# Tuning a minibinder against GspS-beta, swap by swap

The target is the type II secretion system pilot lipoprotein GspS-beta from Salinivibrio, possibly just one domain of it: MRLVKVLLMTGLGLILSACSSTQHDQAAEAATQRADMIAQLLPMDIEGYSLVRARAQDVIIELTLLEKNAKKAPGQLFSGLERRYCEDNDIRNMLDSGISYTILVRDTRGRQVLKNAIDATGCAS

The starting minibinder has 67 residues: DEEEEEELRRFREAFRAEYRELQRRVEENDDDDDDDDAIGLFFAFLRQFIERYRFFLRLIRRRRRRQ

Predicted starting complex, target first:
């Protein structure tokens, strides 16, 4: 029954498309909720940096840190953050759902000195 | 509404005070090889806040519906 096989393939394709759209919307909502909760606690000091902003844009959570009395270079701070993010079960579940974090660091003069992403692909390495 | 905002503010202030105290303890234990460094503390605290905040919001919203 060739017609039945064609209908099943078409139906499967539609289901996957709907599932993907729903998953994305859920991820975007989760990203917004997470960023809003983080923002409620700001500012927070981390290793001589100050986390001053948390905002979600679609599925991307942007965290903005300002250098204050930095104990580590921005690249070292990022490596520590990435390790902890990938190892945390709650955050790892968010990354696996399609959420990513963008770490933006500005120096004491306000210049951007780092903008890197933490995502599921990076954690898999 | 104003009462909910005040309750949330007190909740956040209590968490901030707790974080500052825990951060002070980490700085007194100046151990660079420890997995309990300031980044680890930040993540543990943030996760704890998120869970307690979600629970607190459910309680407030339940009380609001009964009013």
């Amino acid at each position: 029954m060739r017609l039945v096989k064609v209908l099943l393939m078409t139906g499967l394709g539609l289901i996957l498309s709907a599932c993907s759209s729903t998953q994305h919307d859920q991820a975007a909502e989760a990203a917004t909720q997470r960023a809003d909760m983080i923002a409620q606690l700001l500012p927070m000091d981390i290793e001589g940096y100050s986390l001053v902003r948390a905002r979600a844009q679609d599925v991307i959570i942007e965290l903005t840190l300002l250098e204050k009395n930095a104990k580590k270079a921005p690249g070292q701070l990022f490596s520590g953050l990435e390790r902890r993010y990938c190892e945390d079960n709650d955050i790892r579940n968010m990354l696996d759902s399609g959420i990513s974090y963008t770490i933006l660091v500005r120096d004491t003069r306000g210049r951007q000195v780092l903008k890197n992403a933490i995502d599921a692909t990076g954690c898999a390495s | 509404d104003e009462e909910e905002e005040e309750e949330l503010r007190r909740f956040r202030e209590a968490f901030r005070a707790e974080y500052r105290e825990l951060q002070r303890r980490v700085e007194e234990n100046d151990d660079d090889d420890d997995d309990d460094d300031a980044i680890g503390l930040f993540f543990a605290f943030l996760r704890q806040f998120i869970e307690r905040y979600r629970f607190f919001l459910r309680l407030i919203r339940r009380r609001r519906r009964r009013q």

The target's site combines hydrophobic helix residues, including Met37, Ile38, Leu41, Leu81 and Tyr85, with a strand running from Met44 to Ile46. Charged residues such as Glu47, Lys72, Arg84 and Asp88 accompany them. The binder meets this surface with two helices and the loop between them.

All structures and binding effects here come from computation, with no laboratory measurement. Each variant is compared with the parent sequence, meaning the best design so far.

## 1. A38G

Problem: Ala38, in the binder's second helix, rests against target Glu47. What happens when A38G removes its methyl group?

Solution: The swap is predicted to be helpful and joins the parent sequence. Gly38 makes a backbone hydrogen bond to target Glu47, perhaps because it can approach more closely. Elsewhere, binder Gln23 and Asp35 gain hydrogen bonds to target Asp45 and Lys72, respectively, and binder Glu27 forms a salt bridge with target Lys71.

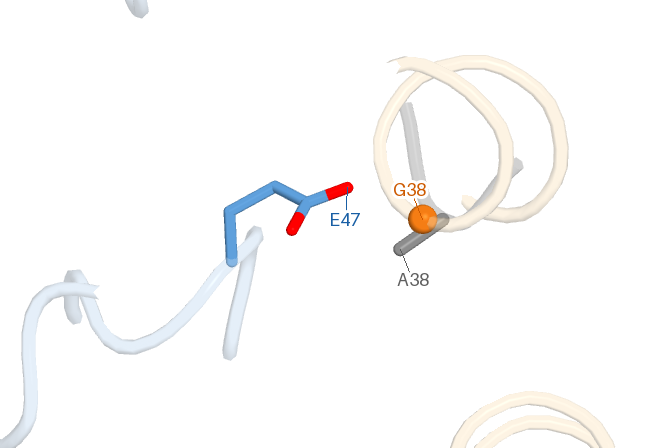
A38G beside target Glu47, with the old side chain in gray, the new residue in orange and the target in blue. Here and below, any dashes link polar atoms that lie close in one sampled model; the text goes by what most predictions agree on, which may be fewer bonds.

## 2. L46I

Problem: Binder Leu46, in the second helix, touches target Ile38. Does shifting its branch point with L46I matter?

Solution: Predicted binding is about the same, so the parent sequence stays. Ile46 reaches both Ile38 and Met44 on the target, while the binder's salt bridge to Lys71 disappears. Either hydrophobic shape seems to fit.

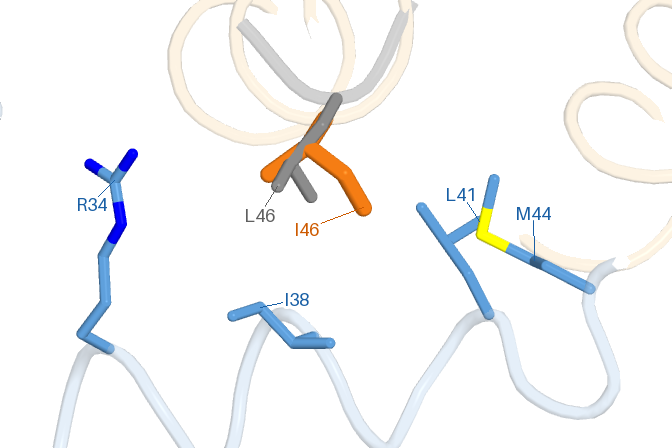
L46I with target Arg34, Ile38, Leu41 and Met44.

## 3. G40E

Problem: Gly40, in the binder's second helix, only grazes target Arg84. What does an opposite charge, introduced by G40E, do here?

Solution: The predicted effect is neutral, and glycine remains. Glu40 lies against target Arg84 and forms a salt bridge with it. The cost of drawing both charges away from water may offset their attraction.

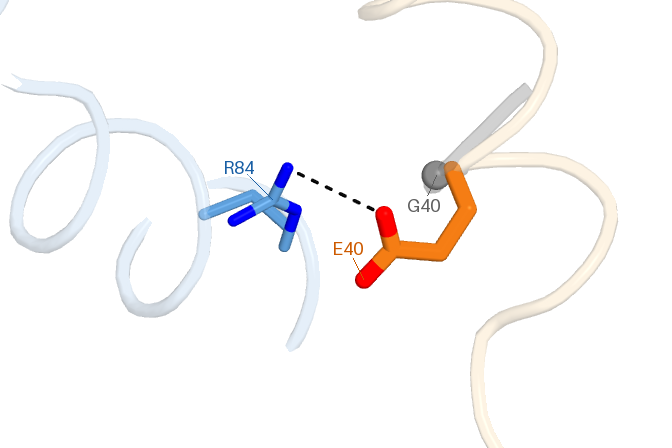
G40E beside target Arg84.

## 4. E27Q

Problem: Glu27, in the binder's first helix, has a salt bridge to target Lys71. What if E27Q removes the charge?

Solution: The swap is predicted to be harmless, but is not kept. Gln27 has no lasting contact with the target, which suggests that the bridge contributes little.

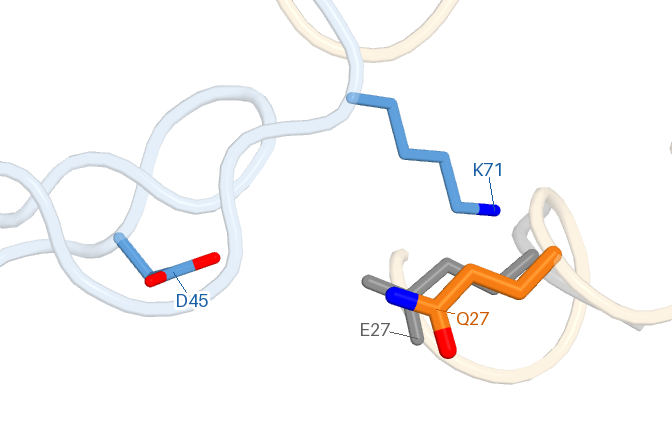
E27Q with target Asp45 and Lys71.

## 5. R54S

Problem: Binder Arg54, in the second helix, brushes target Met37. How does the much shorter side chain of R54S fare?

Solution: The modelled interaction hardly changes, and the parent sequence stands. Serine also just skims target Met37, so this position probably lies at the margin of the interface.

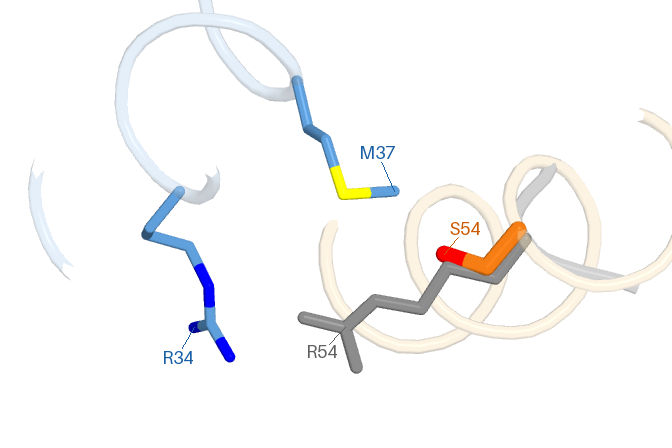
R54S with target Arg34 and Met37.

## 6. R12V

Problem: Arg12, in the binder's first helix, lies against target Gln40 and hydrogen-bonds to it. What follows when R12V makes it small and nonpolar?

Solution: By the model, this variant is more likely to bind, and it becomes the parent sequence. Val12 still touches target Gln40, without the hydrogen bond. The contacts alone do not explain the gain.

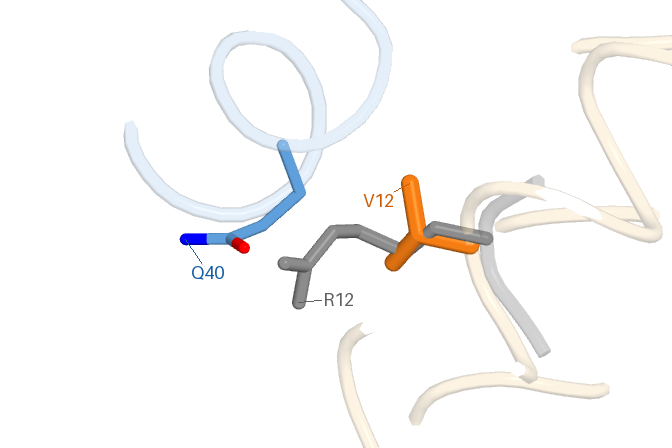
R12V beside target Gln40.

## 7. R16Q+F45M+F49D

Problem: Binder Arg16, in the first helix, touches target Leu41 and hydrogen-bonds to the backbone there and at Pro43. In the second helix, binder Phe45 grazes target Leu41 and Met44, while binder Phe49 covers target Met37, Gln40 and Leu41. What does R16Q+F45M+F49D do?

Solution: The predicted effect is strongly negative, and the variant is dropped. The binder can no longer be placed reliably on the target. Putting aspartate against a largely hydrophobic patch is a plausible cause, though the three swaps cannot be separated.

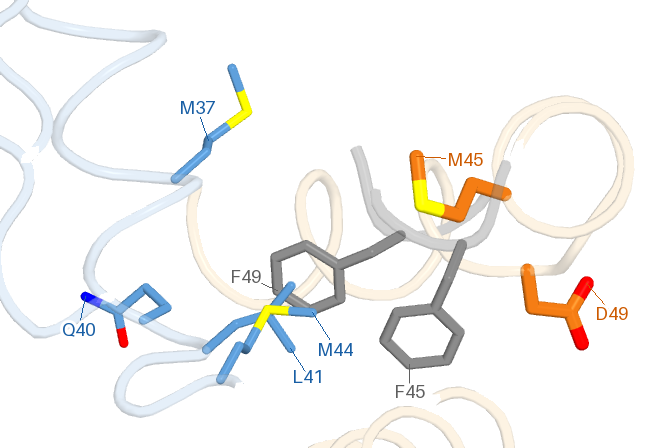
F45M and F49D laid onto the parent's pose, with target Met37, Gln40, Leu41 and Met44.

## 8. F43L

Problem: Phe43, in the binder's second helix, contacts target Arg84, Tyr85, Asp88 and Ile91. What comes of replacing its ring through F43L?

Solution: The modelled interaction gets stronger, and the swap is carried forward. Leu43 touches only Arg84 and Tyr85 on the target. A smaller hydrophobic side chain may sit more comfortably against this helix, even with less reach.

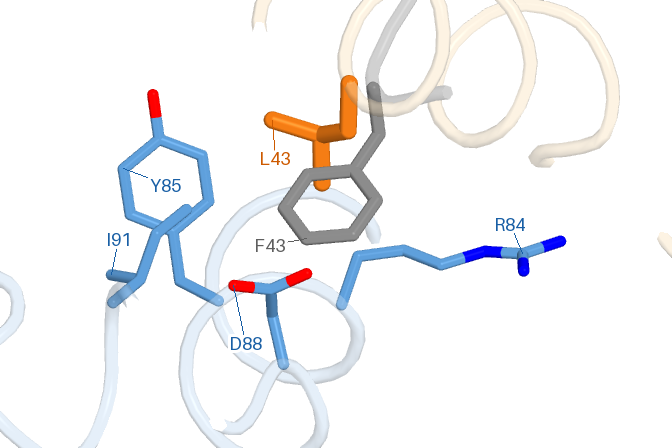
F43L with target Arg84, Tyr85, Asp88 and Ile91.

## 9. D35E

Problem: Asp35, in the binder's loop, hydrogen-bonds through its backbone to target Lys72. Does lengthening the side chain with D35E make a difference?

Solution: The variant is about as likely to bind, by the model, and aspartate stays. Glu35 keeps the backbone bond, and this parent sequence apparently accommodates the extra length.

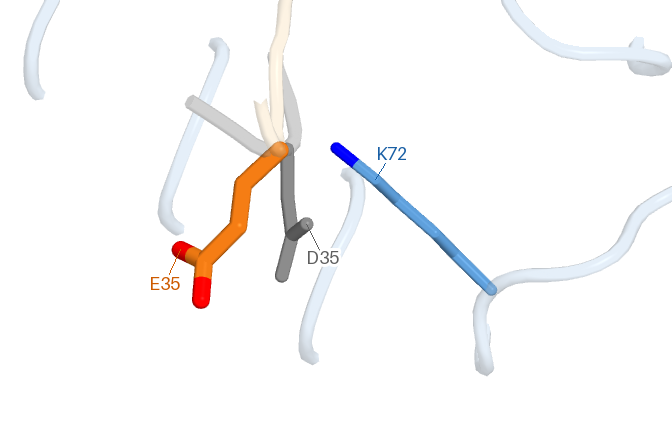
D35E beside target Lys72.

## 10. D34E

Problem: Next door in the binder's loop, Asp34 makes no consistent target contact. What does D34E change?

Solution: Very little changes in the prediction, so the swap is left out. Glu34 also finds no regular partner, and probably presents the same charge to solvent.

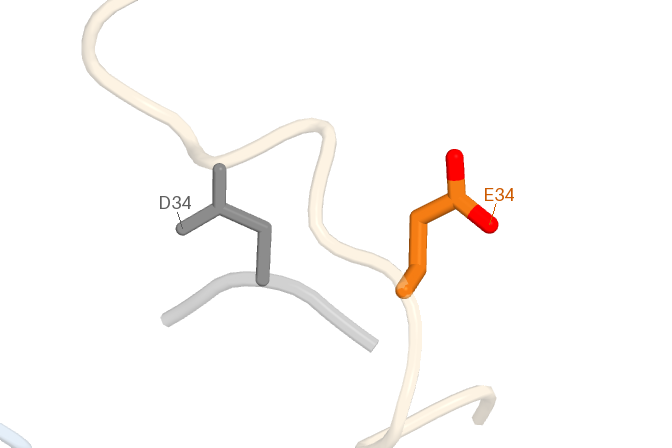
D34E, with the old binder laid onto the new pose and no target residue near enough to draw.

## 11. I39E

Problem: Ile39, in the binder's second helix, sits against target Leu77, Gly80, Leu81 and Arg84. How does this surface respond to the charge of I39E?

Solution: The swap is predicted to be very harmful and is discarded. No dependable bound arrangement emerges. Despite the nearby target arginine, the likely trouble is burying a carboxylate in mostly nonpolar surroundings.

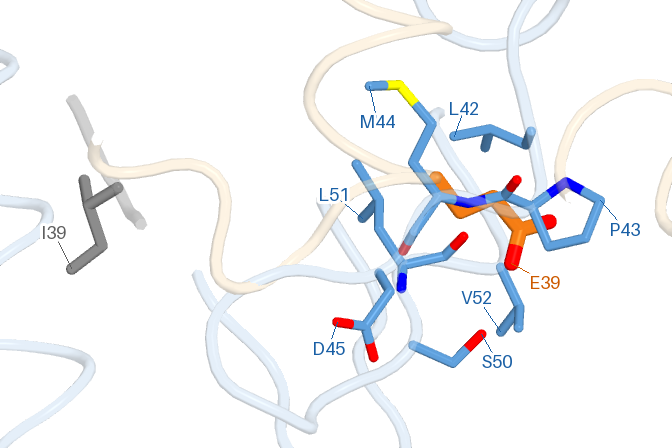
I39E laid onto the parent's pose, with target residues including Met44, Asp45 and Leu51.

## 12. F42L

Problem: Phe42, in the binder's second helix, nestles against target Met44, Ile46 and Leu51. What happens when F42L trims it to leucine?

Solution: The modelled interaction gets much weaker, and phenylalanine stays. The binder's placement becomes uncertain, leaving no trustworthy contacts to read. With the neighbouring binder residues as they are, leucine may fill this space poorly.

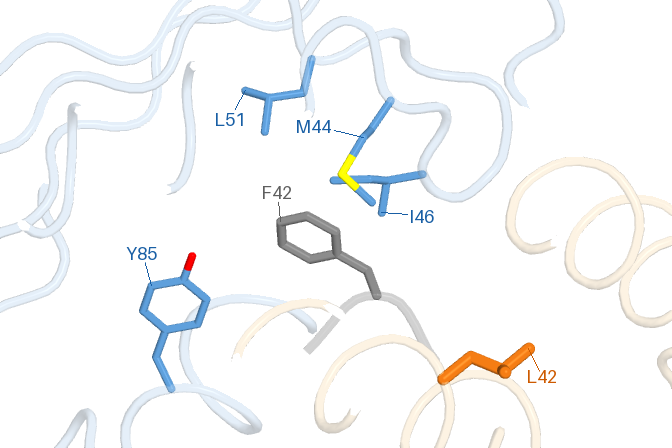
F42L laid onto the parent's pose, with target Met44, Ile46, Leu51 and Tyr85.

## 13. F42I

Problem: F42I puts a side chain that branches near the backbone in place of binder Phe42. How does it compare with the ring that touches target Met44, Ile46 and Leu51?

Solution: By the model, the variant is far less likely to bind, and it is set aside. Ile42 retains only target Ile46. Binder Gly38 loses its bond to target Glu47, and binder Ile39 leaves target Leu77, although binder Arg16 gains a bond to the backbone of target Leu42. A poor local fit seems to disturb the adjoining turn of helix.

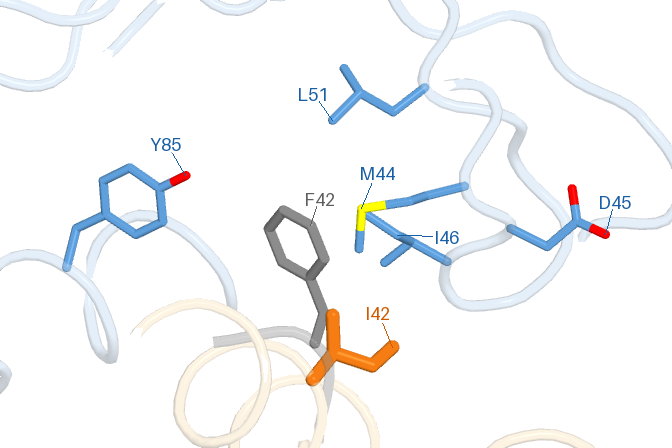
F42I with target Met44, Asp45, Ile46, Leu51 and Tyr85.

## 14. I50F

Problem: Ile50, in the binder's second helix, meets target Arg34 and Met37. What does the larger side chain of I50F do?

Solution: Modelled binding holds level, and the parent sequence is unchanged. Phe50 additionally reaches target Ile38, while binder Gln23 and Leu46 settle against target Asp45 and Met44, respectively. There appears to be room for a ring but little need for one.

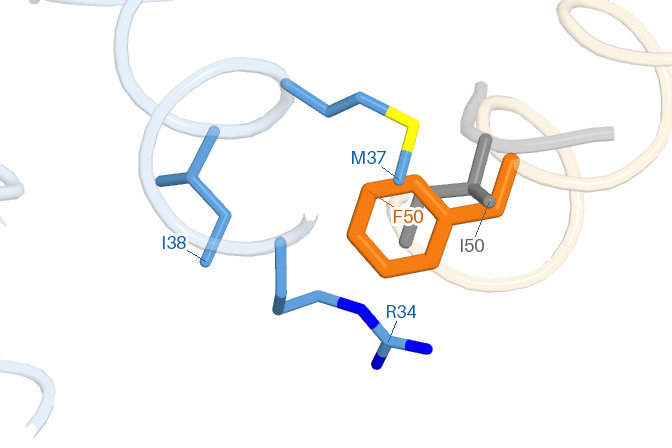
I50F with target Arg34, Met37 and Ile38.

## 15. D34N

Problem: Binder Asp34, in the loop, has no stable partner on the target. Does neutralizing it with D34N matter?

Solution: The predicted effect is negligible, and the swap is not adopted. Asn34 is similarly unengaged, so this charge seems unimportant to the interface.

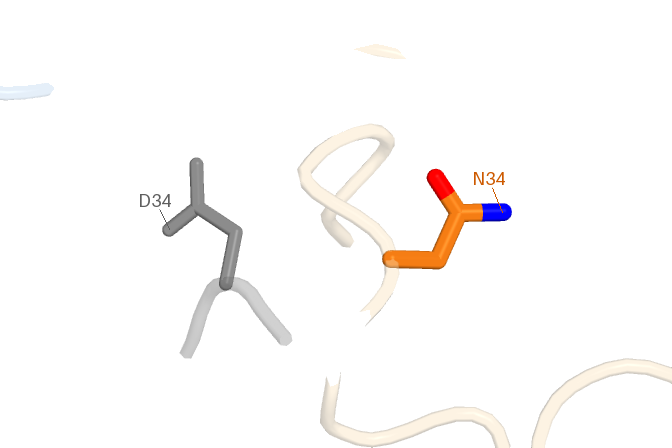
D34N, with the old binder laid onto the new pose and no target residue within drawing range.

## 16. F42L+L46V+F49Y

Problem: Along the binder's second helix, Phe42 touches target Met44, Ile46 and Leu51. Binder Leu46 meets target Ile38, and binder Phe49 meets target Gln40 and Leu41. How does F42L+L46V+F49Y play out?

Solution: The predicted effect is positive, and all three swaps enter the parent sequence. Leu42 touches target Met44 and Ile46, and Val46 keeps target Ile38. Tyr49 rests on target Met37 and Leu41 and hydrogen-bonds to the Met37 backbone.

Binder Gln23, Ile39 and Leu43 gain packing against target Asp45, Ile46 and Ile91, respectively. Binder Arg16 loses its bond to the backbone of target Leu41, and binder Arg54 no longer sits near the like charge of target Arg34.

Since F42L alone is predicted to be very harmful, its companions probably let the helix seat differently. No single swap can take the credit.

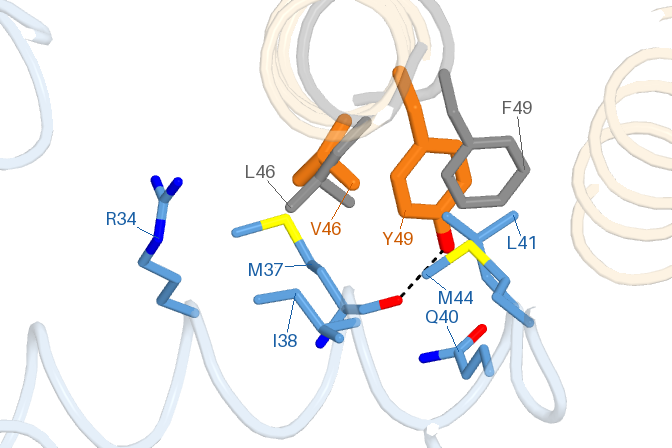
F49Y and L46V with target residues including Met37, Ile38, Gln40 and Leu41.

## 17. L42W

Problem: Binder Leu42 now lies against target Met44 and Ile46. What happens when L42W installs a bulky indole ring?

Solution: The modelled interaction gets weaker, so leucine remains. Trp42 keeps both contacts and adds target Leu51, Leu81 and Tyr85, and binder Arg16 regains its bond to target Leu41. However, binder Ile39 loses target Ile46, and binder Tyr49 loses its bond to target Met37. The large ring may shift the helix at its neighbours' expense.

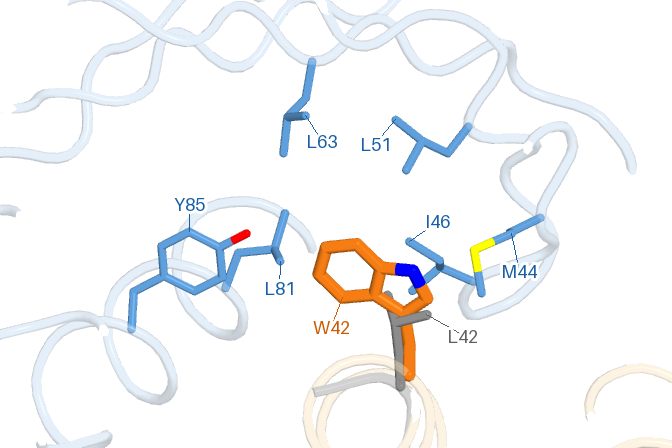
L42W with target Met44, Ile46, Leu51, Leu63, Leu81 and Tyr85.

## 18. D35E

Problem: In the current parent sequence, loop residue Asp35 both leans on target Lys72 and makes a backbone hydrogen bond to it. What does D35E do in this setting?

Solution: Here the swap is predicted to be severely harmful, and it is rejected. Glu35 keeps the backbone bond but loses the packing. Binder Ile39 and Val46 lose target Ile46 and Ile38, respectively. Binder Tyr49 switches its hydrogen bond from target Met37 to Gln40, and binder Arg54 again approaches target Arg34. The same swap is neutral in variant 9, so the remodelled helix may depend more on the loop's geometry.

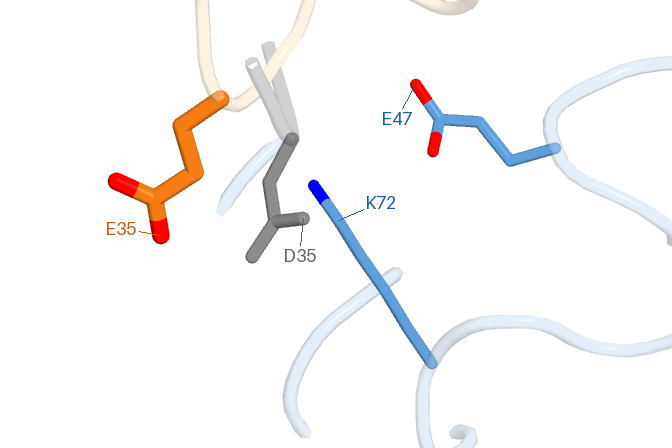
D35E with target Glu47 and Lys72.

## What this target wants from a binder

The best design is variant 16, which carries R12V+A38G+F42L+F43L+L46V+F49Y. By the model, it is far more likely to bind than the starting design, and its interface is predicted with confidence.

Its sequence is: DEEEEEELRRFVEAFRAEYRELQRRVEENDDDDDDDDGIGLLLAFVRQYIERYRFFLRLIRRRRRRQ

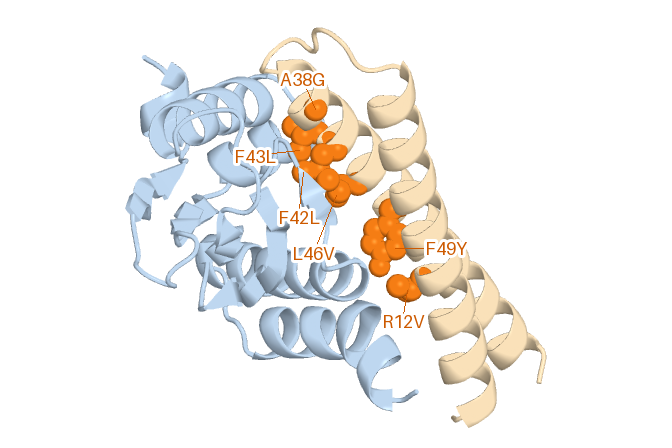
The final complex, with the target in pale blue, the binder in pale orange and side chains that differ from the start as orange spheres.

The predictions favor a hydrophobic stripe along the binder's second helix. Ile39 and Leu43 cover the target helix around Leu81 and Tyr85. Binder Leu42, Val46 and Tyr49 work as a set against target Met44, Ile46, Ile38 and Met37, with the tyrosine adding a hydrogen bond. Position 42 needs a hydrophobic side chain matched to its neighbours: phenylalanine alongside binder Leu46 and Phe49, or leucine alongside Val46 and Tyr49.

Around that stripe, the predictions prefer glycine at binder position 38, valine over arginine at 12, and aspartate at 35. Changing the charge at binder positions 27, 34, 40 or 54 makes little computed difference. The choices they disfavor are glutamate at 39, isoleucine or tryptophan at 42, glutamate at 35 once the helix is remodelled, and possibly aspartate at 49.